Engineer: A phenylalanine sits in a loop of our target, ribosomal protein eL22 from Hemiselmis andersenii, with acidic residues and a strand nearby. The binder is a nanobody, numbered sequentially along its chain.

Target: MPPVKKGAPVKGKAGQKGKKSTLKFYLDCTTAETDSILDVSNFEKYLKENIKVMGKAGNLGDAVVVGKEKSKITVTSEMAFSKRYLKYLAKKYLKKHQMRDFLRVVSTNKSTYELKYYHIEQNDADEDSE

Starting nanobody: QVQLVESGGGLVQPGGSLRLSCAASGITSDILRTGWYRQAPGKQRELVARSTITGNIYYADSVKGRFTISRDNDKSTVYLQMNSLKPEDTAVYYCNILILFRSLRRVERSWGQGTQVTVSS

This is the structural model for those sequences.
Amino acid sequence: MPPVKKGAPVKGKAGQKGKKSTLKFYLDCTTAETDSILDVSNFEKYLKENIKVMGKAGNLGDAVVVGKEKSKITVTSEMAFSKRYLKYLAKKYLKKHQMRDFLRVVSTNKSTYELKYYHIEQNDADEDSE
Amino acid sequence: QVQLVESGGGLVQPGGSLRLSCAASGITSDILRTGWYRQAPGKQRELVARSTITGNIYYADSVKGRFTISRDNDKSTVYLQMNSLKPEDTAVYYCNILILFRSLRRVERSWGQGTQVTVSS
Repeated sequence: MPPVKKGAPVKGKAGQKGKKSTLKFYLDCTTAETDSILDVSNFEKYLKENIKVMGKAGNLGDAVVVGKEKSKITVTSEMAFSKRYLKYLAKKYLKKHQMRDFLRVVSTNKSTYELKYYHIEQNDADEDSE
Repeated sequence: QVQLVESGGGLVQPGGSLRLSCAASGITSDILRTGWYRQAPGKQRELVARSTITGNIYYADSVKGRFTISRDNDKSTVYLQMNSLKPEDTAVYYCNILILFRSLRRVERSWGQGTQVTVSS
């Protein structure tokens, strides 16, 4: 049972000798962007402004890079960065924009979250039972 | 299952106006996105106007300044006001909605059956 509190901020690894640990995560917004209900560039900006590094938001420096590949937001981190922290921020964004009633953040592999509708399945009445 | 009832099409002379309506019957939930599309014979269907719950509005370049999308949330109805109509606007017009059934947390994409707009002498 995860705590109700926000996900952990990125912890610094500055000055650490040894192997460079690069983490890359994806937030796939394809469905919502295709339906034109979500602005991926606005979401990307939100993440840039809200990811905390050393306890401070808005100061990513070289530690965390937020980008966009088509309809996927990418987060590349040279520091410890949890996948769960990305989920927390994504849910917060969806709540801010009143999308939590119909979109959920789903893990599709070890590095990727996808925004999915709660119900838009093949046997949904709207799909006319093809 | 949402039923969409489109109306307001017809024959009009160049320079005239029509107001298309698309009513979503039986809805007690939010319309998340509204789109109006048109398709002329032998042509691909094209997006004419789109409005979303986030307040973003899009118009195709060919209709900017002449067409206005709007909606009445109390009646679950969306409109396309078409002014200064031209023969090139002749097409079957379709509404397309993305709707949330709140109690079911279900989203549906629905198309109307289409309404003919003919702009001719």

Where do they meet?

Analyst: CDR1 and CDR3 share that target residue, Phe102, and also reach target Asp35. CDR2 touches target Ser36, while CDR3 follows the target strand at Tyr117 to His119. All structures and binding effects here are computed, not measured.

Engineer: The first mutant is L32V+R33K+R105Y. Leu32 rests on target Phe102, Arg33 salt-bridges and hydrogen-bonds to target Asp35, and Arg105 touches target Tyr118. What happens?

Analyst: Predicted binding is much weaker than for the start. No reliable pose emerges, so the cause stays unresolved.

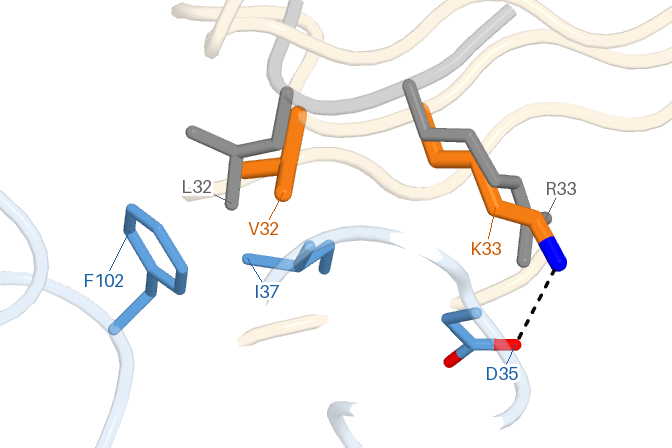
R33K and L32V near target Asp35, Ile37 and Phe102, with old side chains gray, new ones orange and target residues blue. Each close-up shows one of several predicted models, with close polar atoms joined by dashes; the discussion ignores those that don't recur across predictions.

Engineer: What about L100F in CDR3, where the leucine lies against target Phe102?

Analyst: Predicted binding is stronger, making this the incumbent, our best design so far. The ring contacts target Asp101 as well as Phe102, probably covering more of that loop, and binder Arg106 gains contact with target Glu121.

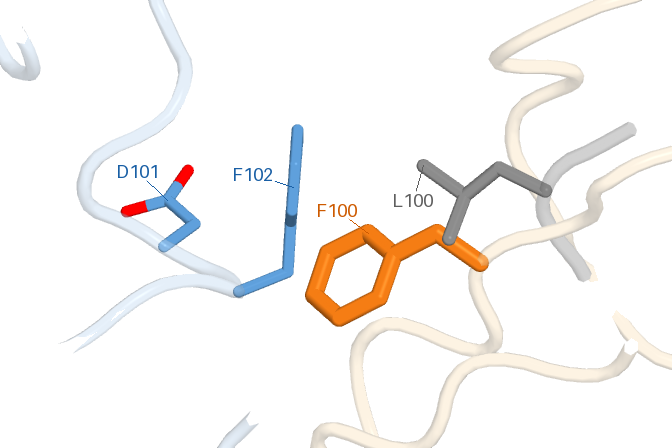
L100F beside target Asp101 and Phe102.

Engineer: Next is R102V+L104T+R105Y. Binder Arg102 salt-bridges target Asp101, Leu104 grazes target His119, and Arg105 bonds to target Asp101's backbone and touches Tyr118.

Analyst: Predicted binding is weaker than the incumbent's. The valine and threonine find no lasting partner, and the tyrosine simply leans on Asp101. Removing positive charge beside that acid may be the cost.

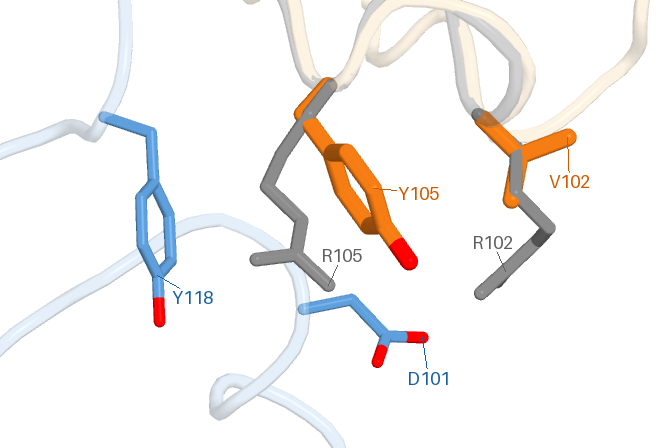
R105Y and R102V near target Asp101 and Tyr118.

Engineer: And R109W? The arginine salt-bridges target Asp35, packs against target Ile120 and Gln122, and hydrogen-bonds along Glu121 to Asn123.

Analyst: Much weaker predicted binding. Tryptophan keeps only contact with Asp35, and binder Val107 leaves target Phe102. A neutral ring cannot replace the charge pairing, which likely helps anchor CDR3.

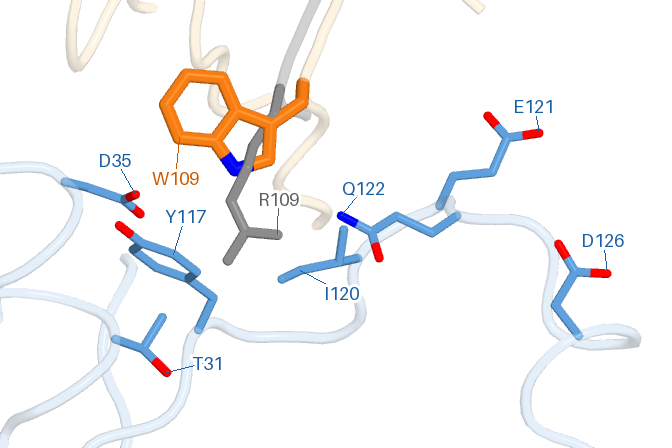
R109W among target Asp35, Ile120, Glu121 and Gln122.

Engineer: L32F+V107F+R109Y changes that arginine along with Leu32, on target Phe102, and Val107. The valine nestles among target Phe102, Tyr117 and Ile120, its backbone bonded to target His119 and Glu121.

Analyst: Predicted binding is far weaker, with no dependable pose. The rings may crowd the site, but their effects are inseparable here.

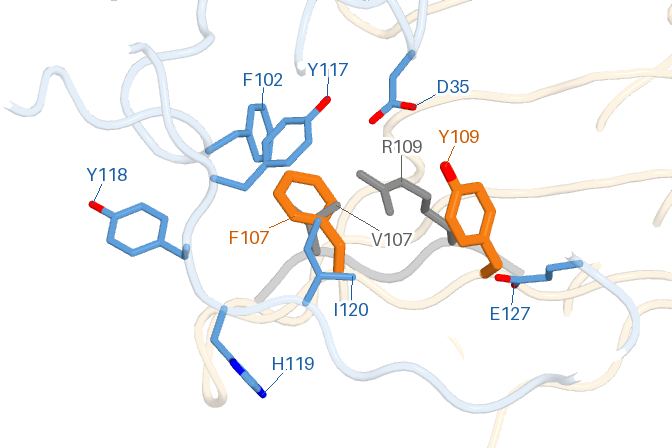
V107F and R109Y near target Asp35, Phe102, Tyr117 and Ile120.

Engineer: How does L98G fare? That CDR3 leucine lies against target Asp35 and Ile37.

Analyst: It makes predicted binding much weaker, and the model cannot place the nanobody convincingly. Glycine presumably leaves a gap and loosens the base of CDR3.

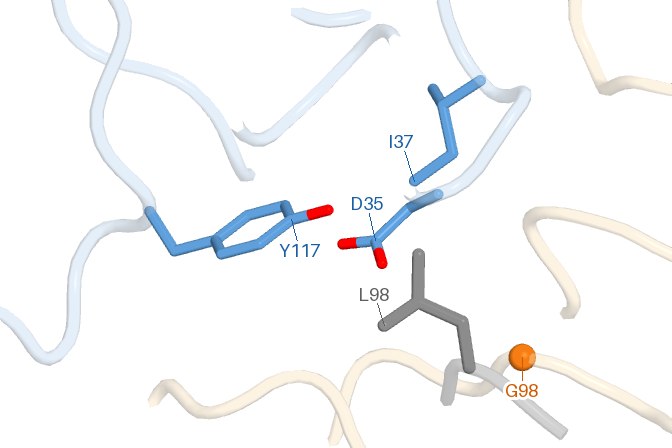
L98G near target Asp35, Ile37 and Tyr117.

Engineer: In N56S+I99V+F100L, binder Asn56 and Ile99 have no regular target partners, while Phe100 covers target Asp101 and Phe102.

Analyst: Predicted binding is weaker. The serine and valine also stay clear, and leucine reaches only Phe102. That fits the earlier gain from phenylalanine, though the other mutations could contribute.

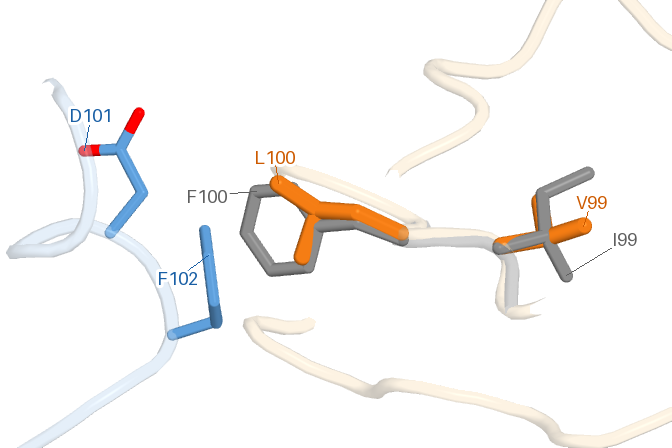
F100L and I99V with target Asp101 and Phe102.

Engineer: What does L98M do to the leucine's place against target Asp35 and Ile37?

Analyst: Predicted binding is essentially unchanged, so the incumbent stays. Methionine keeps those contacts and adds target Tyr117. Either flexible, oily side chain seems to fill the space adequately.

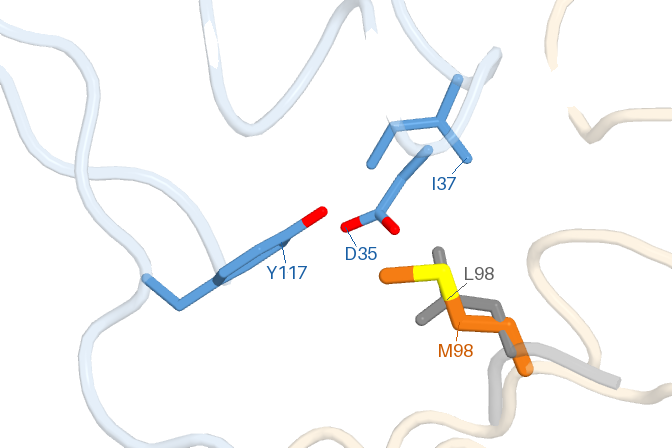
L98M beside target Asp35, Ile37 and Tyr117.

Engineer: Take V107Y alone, replacing the valine among target Phe102, Tyr117 and Ile120.

Analyst: The result is far weaker predicted binding and no trustworthy pose. With the backbone paired to the target strand, a large ring probably has nowhere to go.

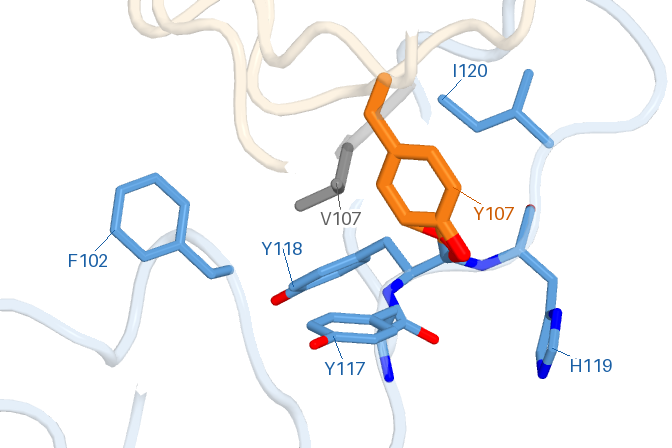
V107Y near target Phe102, Tyr117 and Ile120.

Engineer: And V107L, in the same pocket?

Analyst: Predicted binding is weaker. Leucine preserves the packing and backbone bonds, but binder Leu98 loses target Ile37 and Arg109 loses target Ile120, despite small contact gains elsewhere. Even modest extra bulk may nudge the neighbours, and valine's branching generally suits strands better.

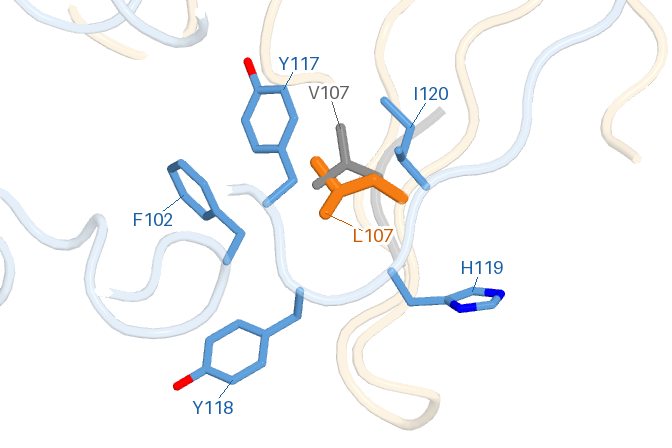
V107L near target Phe102, Tyr117 and Ile120.

Engineer: Now I53Y+T54Y+L104E. In CDR2, Ile53 only brushes target Phe102, and Thr54 target Ile37 and Met99. Leu104 skims target His119.

Analyst: This mutant becomes the incumbent, with stronger predicted binding. Tyr53 packs against target Ile37, Met99 and Phe102, hydrogen-bonds to the backbone of target His97 and Gln98, and pairs its own backbone with target Ser36. Tyr54 spreads over target Ser36 to Asp39. Glu104 makes no stable contact, and Arg33 loses its bond to target Asp35's backbone. The tyrosines plausibly fill underused surface, though no mutation is isolated.

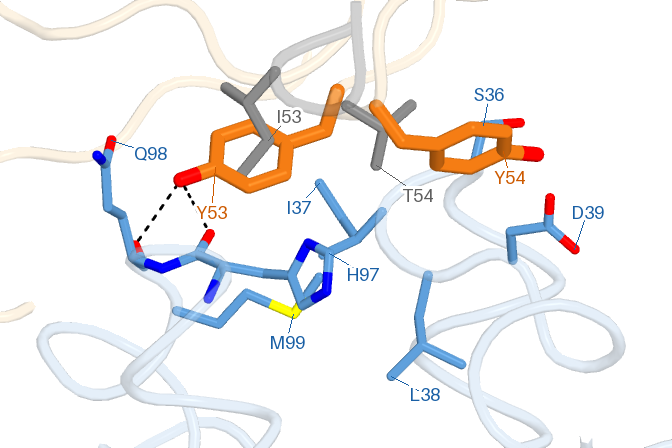
I53Y and T54Y against target Ser36 to Asp39 and His97 to Met99.

Engineer: Consider F100M+E108N+R109W. Phe100 covers target Asp101 and Phe102, Glu108 sits near the like-charged target Glu121, and Arg109 pairs with target Asp35 and the strand.

Analyst: Predicted binding is much weaker. Methionine keeps the loop contacts, and asparagine removes the like charge. Tryptophan retains the backbone pairing this time, but the salt bridge and the side-chain bond to target Gln122 vanish, again suggesting that arginine matters.

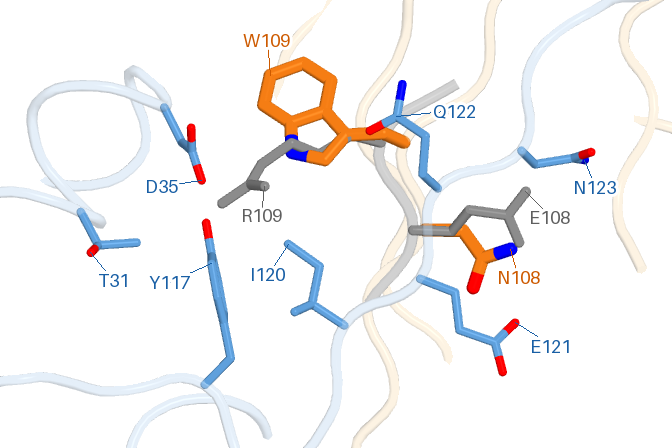
R109W and E108N near target Asp35 and Ile120 to Asn123.

Engineer: What of R106P? This arginine lies along target His119 and salt-bridges target Glu121.

Analyst: Far weaker predicted binding. The pose shifts, proline meets target Tyr117 instead, and binder Tyr53 loses target Ser36 and Ile37. Proline removes the charge and probably distorts the stretch following the target strand.

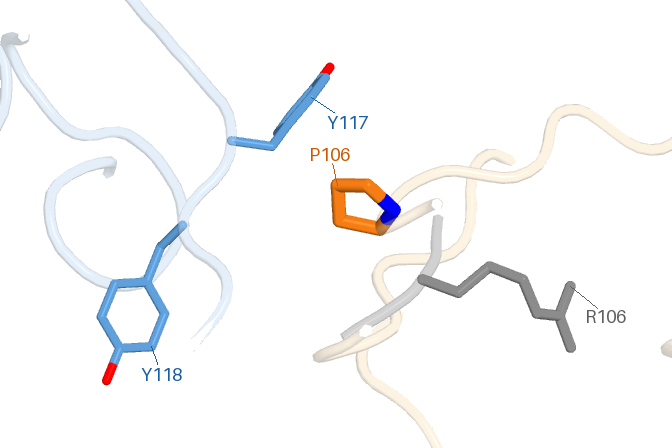
R106P near target Tyr117 and Tyr118, with the old binder overlaid on the new pose.

Engineer: Y54D+R106K+S110Y alters that arginine, Tyr54 over target Ser36 to Asp39, and Ser110, which grazes target Asn123.

Analyst: Predicted binding is much weaker, and the nanobody moves. Asp54 and Tyr110 hold no contact, while lysine barely reaches target His119. Aspartate may be unwelcome near target Asp39, and keeping a positive charge at 106 does not preserve the salt bridge here.

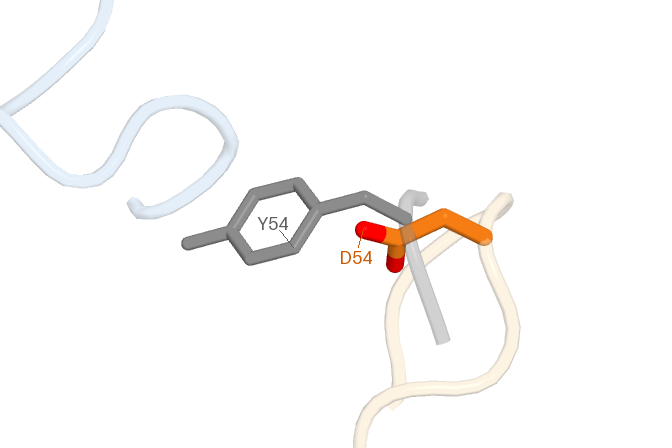
Y54D, with the old binder overlaid on the new pose and no target residue close enough to draw.

Engineer: Then L32I+Y54H+R106Q? Leu32 touches target Phe102, Tyr54 covers target Ser36 to Asp39, and Arg106 pairs with target Glu121.

Analyst: Predicted binding comes out far weaker, in a shifted pose. Isoleucine touches target Ile37 and Phe102, histidine only bonds to Ile37's backbone, and glutamine just brushes target Tyr118. Losing both the broad ring contact and the salt bridge is a plausible cause.

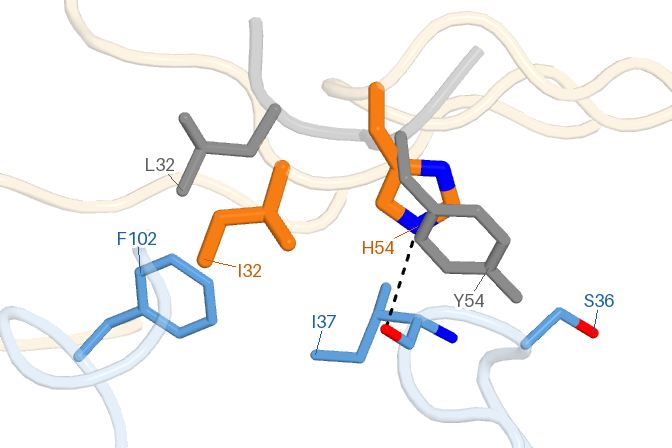
Y54H and L32I near target Ser36, Ile37 and Phe102, with the old binder overlaid on the new pose.

Engineer: What does L32Y alone do, given the leucine's contact with target Phe102?

Analyst: It leaves predicted binding much weaker. The new tyrosine has no settled partner, and binder Tyr53 loses target Phe102 and its backbone bond to Ser36. The larger ring seems to disturb CDR2's seating.

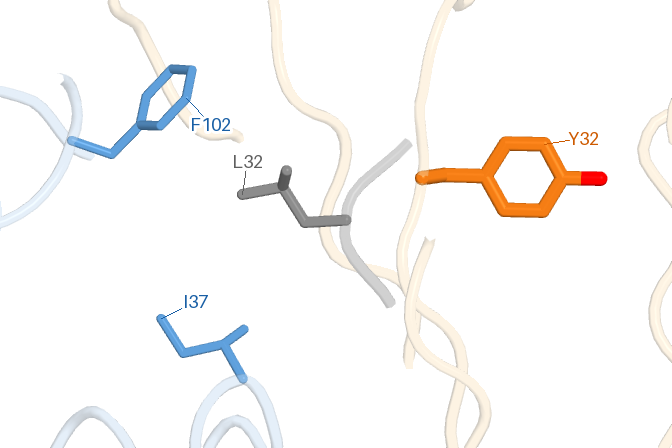
L32Y near target Ile37 and Phe102.

Engineer: T52W+Y53N+Y54V changes Thr52, on target Ser36, and the tyrosines spanning the target's Ser36 and Met99 loops.

Analyst: Here predicted binding is far weaker. Tryptophan still touches Ser36, but asparagine and valine make no lasting contact, presumably being too short to cover that surface.

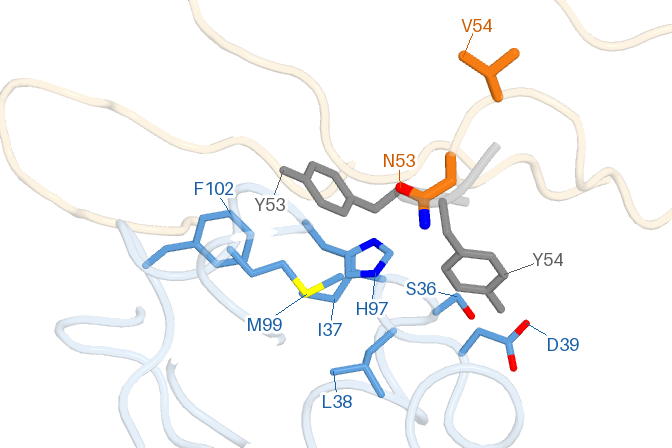
Y53N and Y54V near target Ser36 to Asp39, Met99 and Phe102.

Engineer: And R33F+L98N+R106L? In the incumbent, Arg33 touches target Ser36, Leu98 target Asp35, and Arg106 target His119 and Glu121.

Analyst: Predicted binding is much weaker. Phenylalanine meets target Asp35 and Ile37, asparagine disengages, and leucine lies along target His119 to Glu121 with no salt bridge. Binder Tyr53 also loses contacts. Nonpolar packing may be a poor substitute beside these acids, though no single mutation can be blamed.

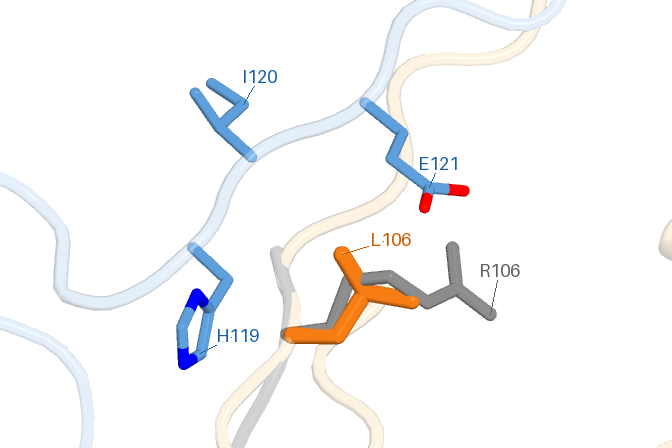
R106L beside target His119, Ile120 and Glu121.

Engineer: Which design is best overall?

Analyst: The one carrying I53Y+T54Y+L100F+L104E. Its predicted binding is far stronger than the start's, and its modelled interface is confident.

Final nanobody: QVQLVESGGGLVQPGGSLRLSCAASGITSDILRTGWYRQAPGKQRELVARSTYYGNIYYADSVKGRFTISRDNDKSTVYLQMNSLKPEDTAVYYCNILIFFRSERRVERSWGQGTQVTVSS

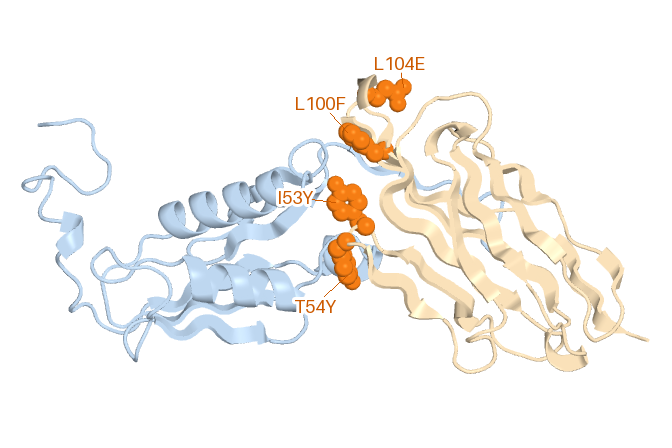
The final complex, target pale blue and binder pale orange, with side chains that differ from the start as orange spheres.

Engineer: So what does this target want from a binder?

Analyst: The predictions favor surrounding target Phe102 with side chains sized for their places: leucine at binder position 32, phenylalanine at 100 and compact valine at 107. Position 98 takes leucine or methionine. Tyrosines at 53 and 54, supported as a pair, cover the target's Ser36 and Met99 loops.

They also favor CDR3 pairing its backbone with the target strand from His119 to Asn123, with binder Arg109 facing target Asp35 and Arg106 facing target Glu121. Arg102 and Arg105 beside target Asp101 appear useful, on less direct evidence. They argue against large rings at binder positions 32, 107 and 109, glycine at 98, proline at 106, shrinking the CDR2 tyrosines, and giving up the arginines that meet the target's acids.